# Side-chain preferences of a minibinder against the quinol monooxygenase YgiN

The binder covered a largely helical surface of the quinol monooxygenase YgiN from Curtobacterium, where nonpolar side chains lay among glutamates, an aspartate and arginines. All structures and binding effects described here were predicted by computation, and none was measured.

Target sequence: MVQNGFVVEFTAAAGREDEVAAFLVSAREMVEREPETITWFAFRKDKRTFGIFDAFETEEGRAFHLQGEVRRAIDANGELFAVQPTITPVDLIAAKLPH

Starting minibinder, 78 residues: PPPPGTPAGREFRRLRRAKLRALGLLYRFFQKRIAELAQTLRTAPKGSPEWKTALRLYKRSRESLKSVIREIIETKRQ

The predicted pose of the binder on its target:
């Protein structure tokens, strides 16, 4: 089903941690309008570090998501982050999804 | 919401402010994005792949802006 995805890593700028968290929570609404994005998780690792893991069925779907609203909104709001967020494409070698 | 003047109440209001700031960033982003996509719809050949992609994203961005506005209003009422 899903075959590829992205691992995205964020470090919030000092004092912007709550804004980054809220930004990611609000980003879910944008992803709901992306049928190509099969699975999407935003998560927090600690006070300042956050991530997104998402998955797609095809390279075409992954490429379209990369040009989508969430990535563009992140790029437009770089002041939220201590360093430029990293986006790492991954191949999924195993997955368990809900039915 | 937790009572004003309590630790839980202060945290609630701090997080609400952060949420409103994040929504403000999204509001400005979608306003700009919609304007850019509208320009593409004016200049691209109608029916072309570029035009069709811009139309799809324009419609998505307008729905996203509506959702952001709704969430701002609801958050201010908390």
């Amino acid at each position: 089903m899903v075959q590829n995805g992205f691992v995205v890593e964020f470090t919030a700028a000092a004092g912007r941690e709550d804004e980054v968290a809220a930004f990611l929570v609000s980003a879910r609404e944008m992803v709901e309008r992306e049928p190509e994005t099969i699975t999407w998780f935003a998560f927090r690792k600690d006070k300042r570090t956050f991530g997104i893991f998402d998955a797609f069925e095809t390279e075409e779907g992954r490429a379209f998501h990369l040009q989508g609203e969430v990535r563009r909104a992140i790029d437009a709001n770089g002041e939220l982050f201590a360093v430029q967020p990293t986006i790492t494409p991954v191949d999924l070698i195993a997955a368990k999804l809900p039915h | 919401p937790p009572p004003p003047g309590t630790p839980a109440g202060r945290e609630f209001r701090r997080l609400r402010r952060a949420k409103l700031r994040a929504l403000g960033l999204l509001y400005r982003f979608f306003q700009k994005r919609i304007a850019e996509l509208a320009q593409t719809l004016r200049t691209a050949p109608k029916g072309s792949p570029e035009w069709k992609t811009a139309l799809r994203l324009y419609k998505r961005s307008r729905e996203s802006l509506k959702s952001v506005i709704r969430e701002i209003i609801e958050t201010k009422r908390q």

Binder helix 1 ran from target D18 and E19, across target F23 and M30, to target R72. Helix 2 lay against target R33, E36, F64 and E69. Each round altered the binder and was compared with the baseline, the best design up to that point.

1. L26F, in helix 1, made no appreciable difference to predicted binding and was not kept. Leucine had rested on target F23 and M30, and phenylalanine also reached target S26, A27 and A73. Binder S61 meanwhile lost a hydrogen bond to target E69, which may have offset the broader contact.

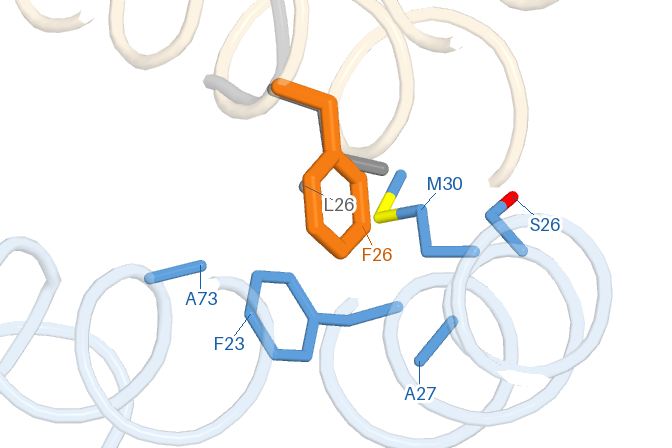
L26F is shown with the old side chain in gray, the new one in orange, and target F23, S26, A27, M30 and A73 in blue. In every panel, a dashed line is a polar contact in that particular model; some don't hold up in repeat predictions, and the text doesn't count them.

2. L26V/S61A was favored by the calculation and became the baseline. The smaller valine still met target F23 and M30, while alanine in helix 2 gave up the serine's hydrogen bonds to target E69. Binder R33 gained contact with that glutamate, and binder F29 lost contact with target A76. These changes did not readily explain the gain, and neither substitution could be credited alone.

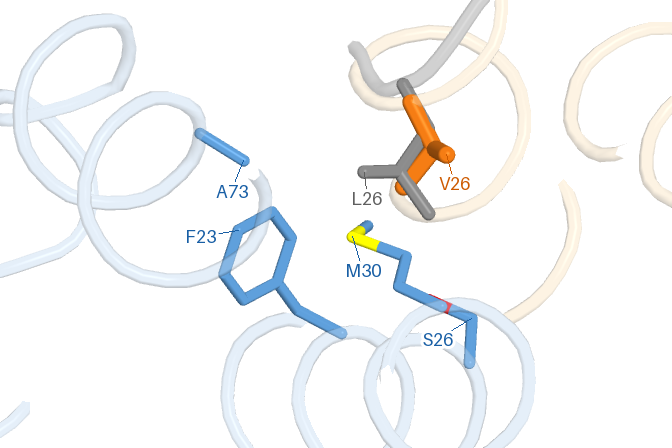
L26V is shown among target F23, S26, M30 and A73.

3. S67D, in helix 2, was expected neither to help nor to hurt, and the baseline stood. Serine had only grazed target E29 and R33. Aspartate formed a salt bridge with the arginine but approached the glutamate, so attraction and repulsion may have cancelled. Binder F30 also lost contact with target E69.

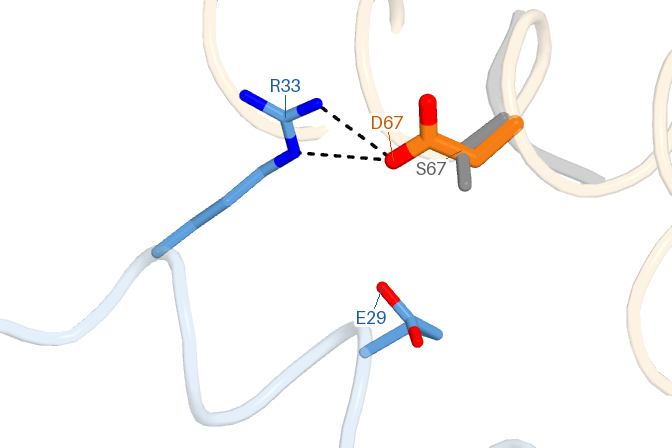
S67D is shown beside target E29 and R33.

4. R21I/R33K, both in helix 1, was strongly disfavored and was discarded. Binder R21 had lain against target E19, while binder R33 had formed a salt bridge with target E69 and touched the like-charged target R72. The variant could not be placed reliably on the target, leaving its contacts and the role of each substitution unknown.

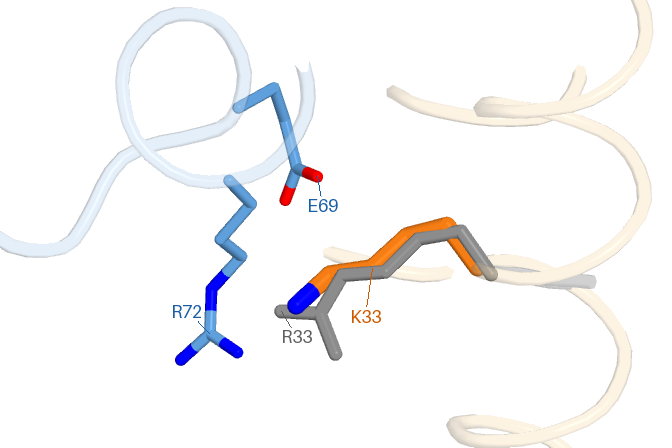
R33K is shown near target E69 and R72, with the variant superimposed on the earlier design's pose.

5. K19I was expected to hurt considerably, so lysine stayed. Both side chains touched target A22 from helix 1, and the only contact lost, between binder F30 and target E69, had also disappeared without penalty in round 3. The contacts thus left the result unexplained, although a β-branched, nonpolar residue may suit this helical site poorly.

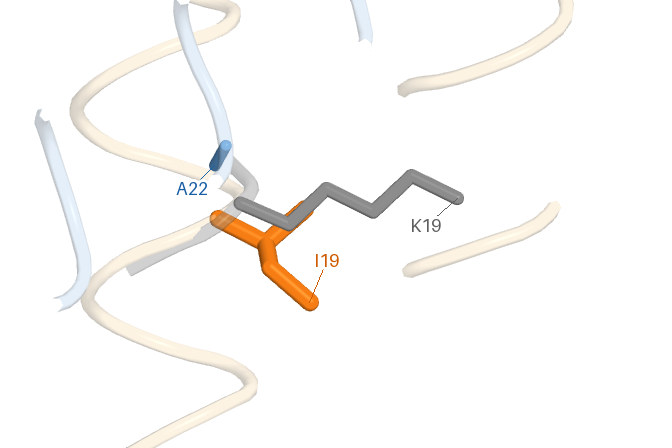
K19I is shown next to target A22.

6. L57Y, in helix 2, left the prediction essentially unchanged and was not adopted. Tyrosine preserved the leucine's contact with target F64 and extended to target G68, while binder F29 regained target A76. As in round 1, a larger aromatic side chain covered more of the target without an evident advantage.

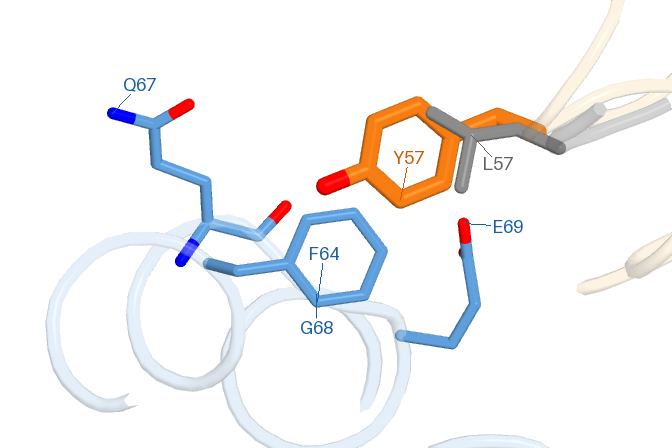
L57Y is shown with target F64, Q67, G68 and E69.

7. S67K was heavily disfavored by the calculation and was set aside. Where serine had made only marginal contact, lysine paired with target E29 and brought a positive charge close to target R33, reversing the aspartate's arrangement. Both variants lost the contact of binder F30 with target E69, so their difference suggested that repulsion from target R33 mattered more than attraction to target E29.

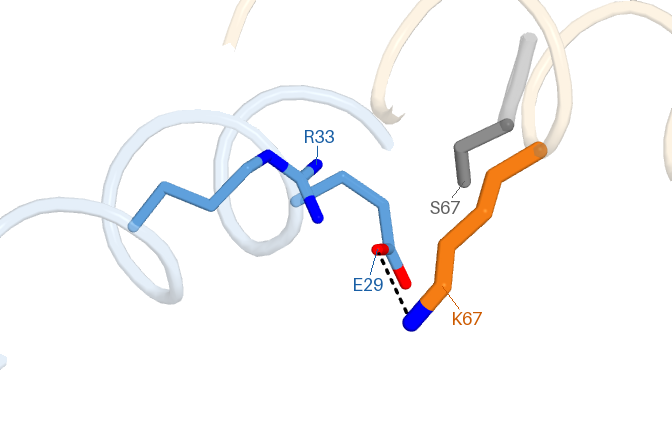
S67K is shown beside target E29 and R33.

8. A18T/R33D, in helix 1, was expected to hurt substantially and was not carried forward. Threonine touched target D18 and E19 as alanine had, and aspartate traded the arginine's salt bridge with target E69 for one with target R72. Binder S64 gained a hydrogen bond to target E69, but binder L15 left target D18 and binder R60 lost its hydrogen bond to the backbone of target R33. Those losses may have contributed, though the two substitutions could not be separated.

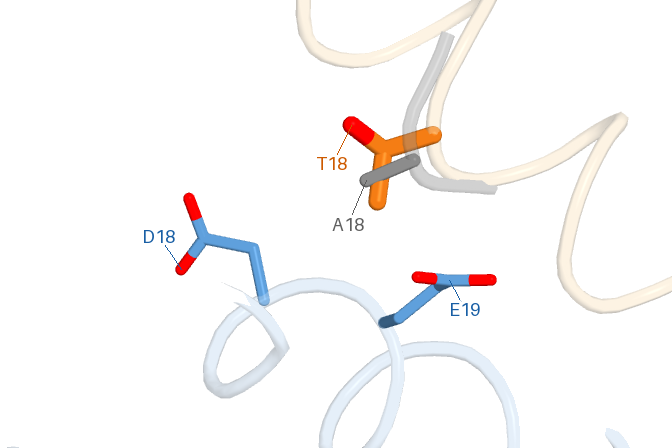
A18T is shown with target D18 and E19.

9. R60M, in helix 2, was expected to help and entered the baseline. Arginine had formed a hydrogen bond to the backbone of target R33 and a salt bridge with target E36, whereas methionine settled against target R33, F64 and E69. Binder S64 and the backbone of binder A61 gained hydrogen bonds to target E69, binder R33 lost its hold on that residue, and binder F29 regained target A76. A flexible nonpolar chain plausibly let helix 2 seat better.

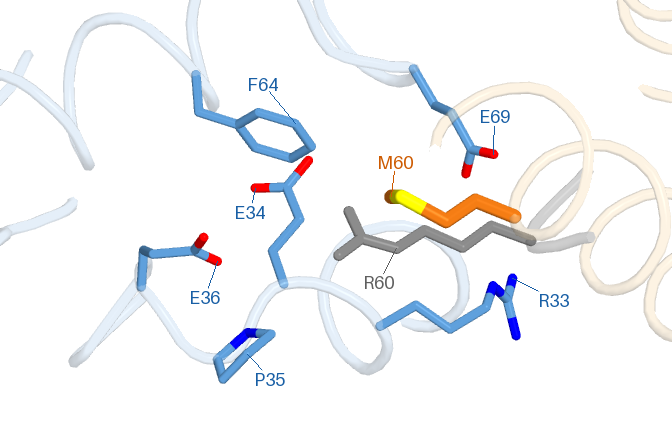
R60M is shown among target R33, E34, P35, E36, F64 and E69.

10. R33F was favored by the calculation and was carried forward. With its salt bridge to target E69 already gone, the binder's arginine had been left against the similarly charged target R72. Phenylalanine kept that contact, probably benefiting from packing without repulsion. Aspartate had also removed the like charge in round 8, but it offered little nonpolar surface and came with a second substitution.

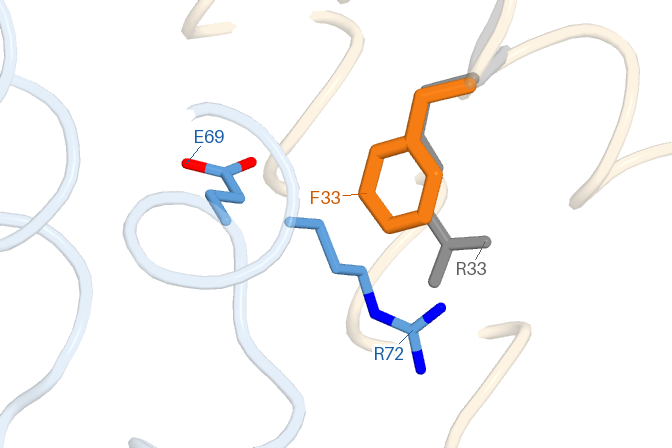
R33F is shown near target E69 and R72.

11. A61L was expected to hurt severely, and alanine was retained. The alanine's backbone had formed a hydrogen bond to target E69, but with leucine no dependable binding arrangement emerged. Helix 2 presumably approached the target too closely here to admit a larger side chain.

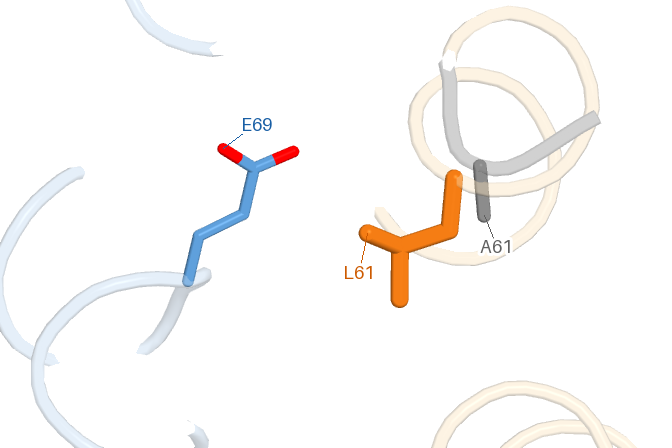
A61L is shown next to target E69.

12. F30L, in helix 1, was neutral in the calculation and did not replace the baseline. Phenylalanine had lain against target M30 and E69, which leucine only brushed. Binder F29 and F33 both gained contact with target E69, perhaps compensating for the missing ring.

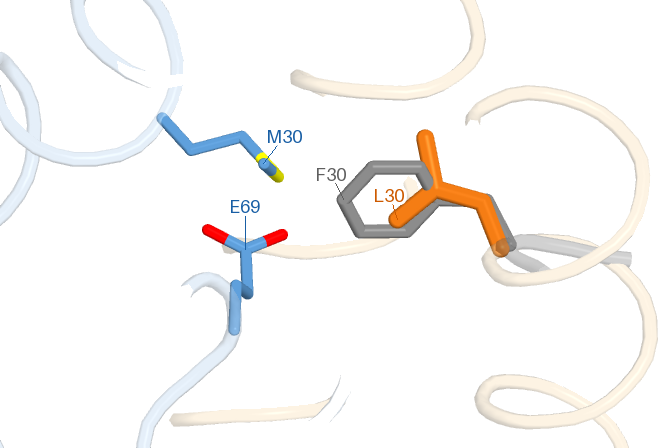
F30L is shown with target M30 and E69.

13. A61Y was sharply disfavored and was dropped. In place of the alanine's close backbone contact with target E69, the calculation again gave no trustworthy placement of the binder. Matching results for an aliphatic and an aromatic side chain supported size as the likely constraint.

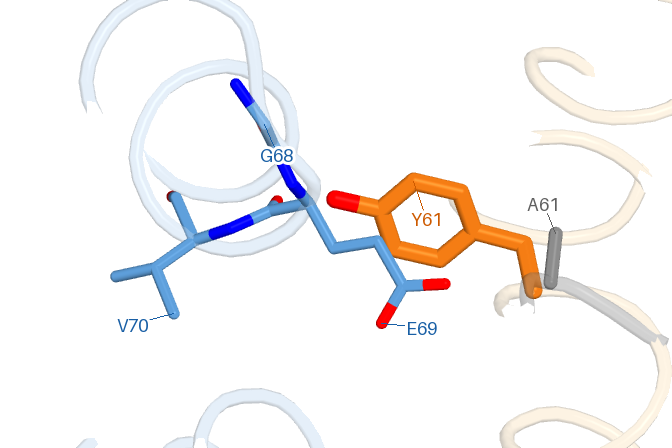
A61Y is shown near target G68, E69 and V70, with the variant superimposed on the earlier design's pose.

14. T53H, in helix 2, was neither favored nor disfavored, so threonine remained. Threonine had scarcely reached target Q67, while histidine leaned on target F64. That ring already met binder L57 and M60, and another partner may have had little to add.

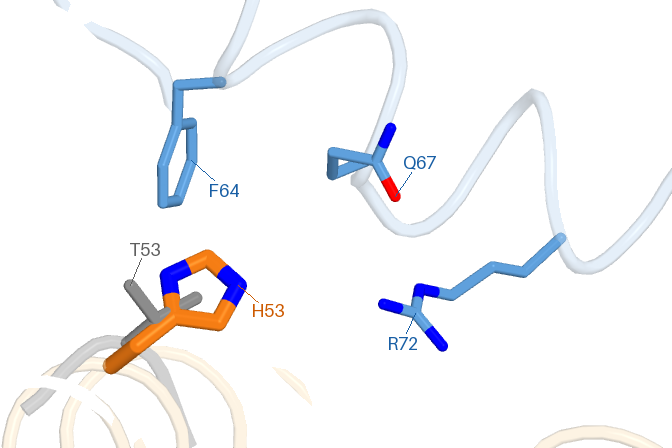
T53H is shown with target F64, Q67 and R72.

15. G24F/E63A was expected to hurt greatly and was rejected. Binder G24 in helix 1 had made no persistent contact with the target, and binder E63 in helix 2 had rested on target R33. The variant's position on the target was uncertain. Either new bulk in helix 1 or the loss of an acidic neighbor for target R33 could have been responsible.

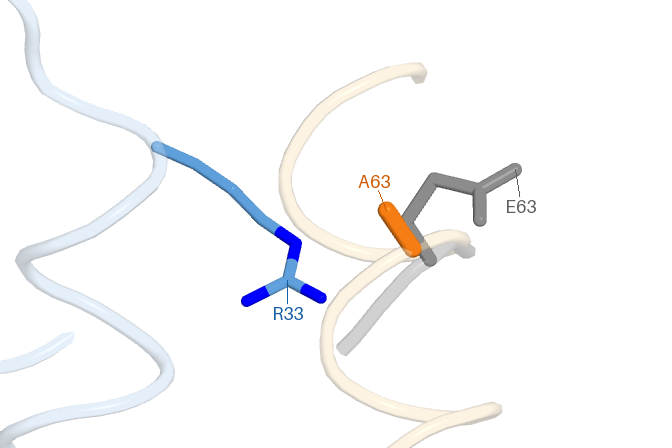
E63A is shown next to target R33.

16. R14H, in helix 1, had little effect on expected binding and was not kept. Histidine replaced the arginine's salt bridge to target D18 with a hydrogen bond, suggesting that a polar partner sufficed at this end of the interface.

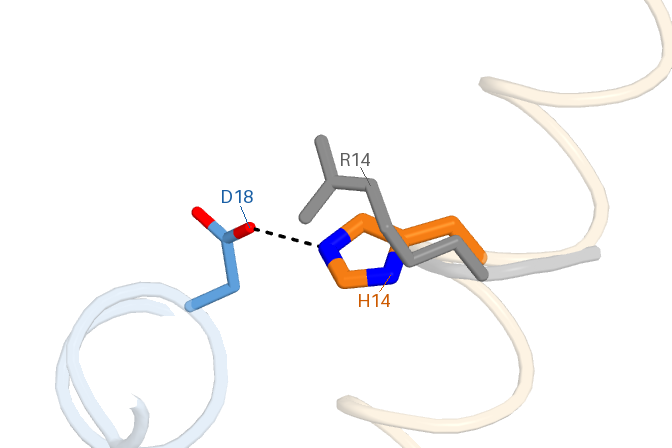
R14H is shown beside target D18.

17. K19R came out about level with the baseline, which stayed in place. Arginine touched target A22, as lysine and isoleucine had. Since only isoleucine was disfavored, the position appeared to prefer a long, positively charged side chain that suits a helix.

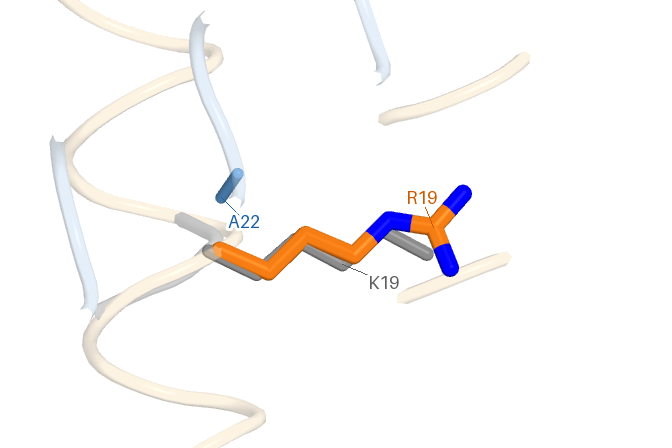
K19R is shown next to target A22.

The best design overall was the baseline set in round 10. It carried L26V/R33F/R60M/S61A, was strongly favored over the starting design, and had a confidently predicted interface.

Final sequence: PPPPGTPAGREFRRLRRAKLRALGLVYRFFQKFIAELAQTLRTAPKGSPEWKTALRLYKMARESLKSVIREIIETKRQ

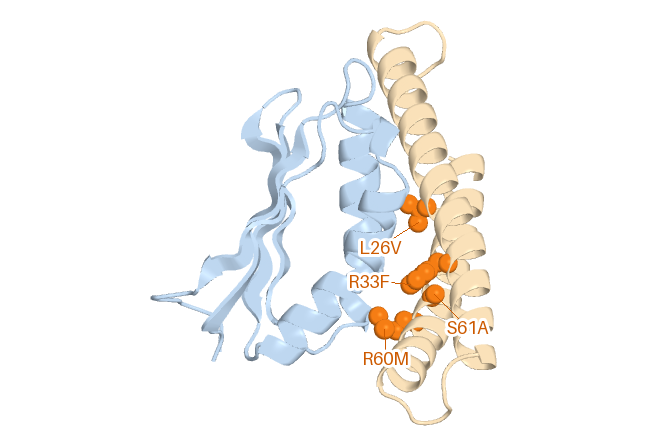
The whole final complex is shown with the target in pale blue, the binder in pale orange, and side chains that differ from the start as orange spheres.

Taken together, the predictions favored a nonpolar center on helix 1, with binder A22, L25, V26, F29 and F30 covering the surface around target F23, M30, A73 and L80. At one end, binder R14 and R21 paired with target D18 and E19. At the other, phenylalanine was preferred to arginine at binder position 33, facing target R72. On helix 2, the predictions favored methionine over arginine at binder position 60 and a small residue at 61, whose backbone joined binder S64 in hydrogen bonding to target E69.

The changes to avoid, by the same predictions, were bulk at binder position 61, isoleucine in place of lysine or arginine at 19, and a positive charge at 67 beside target R33. R21I/R33K, A18T/R33D and G24F/E63A were disfavored as pairs, with no member tested alone. Binder positions 14, 30, 53 and 57 each tolerated the alternative tried, and neither broader contact nor an added salt bridge was in itself a reliable sign of better predicted binding.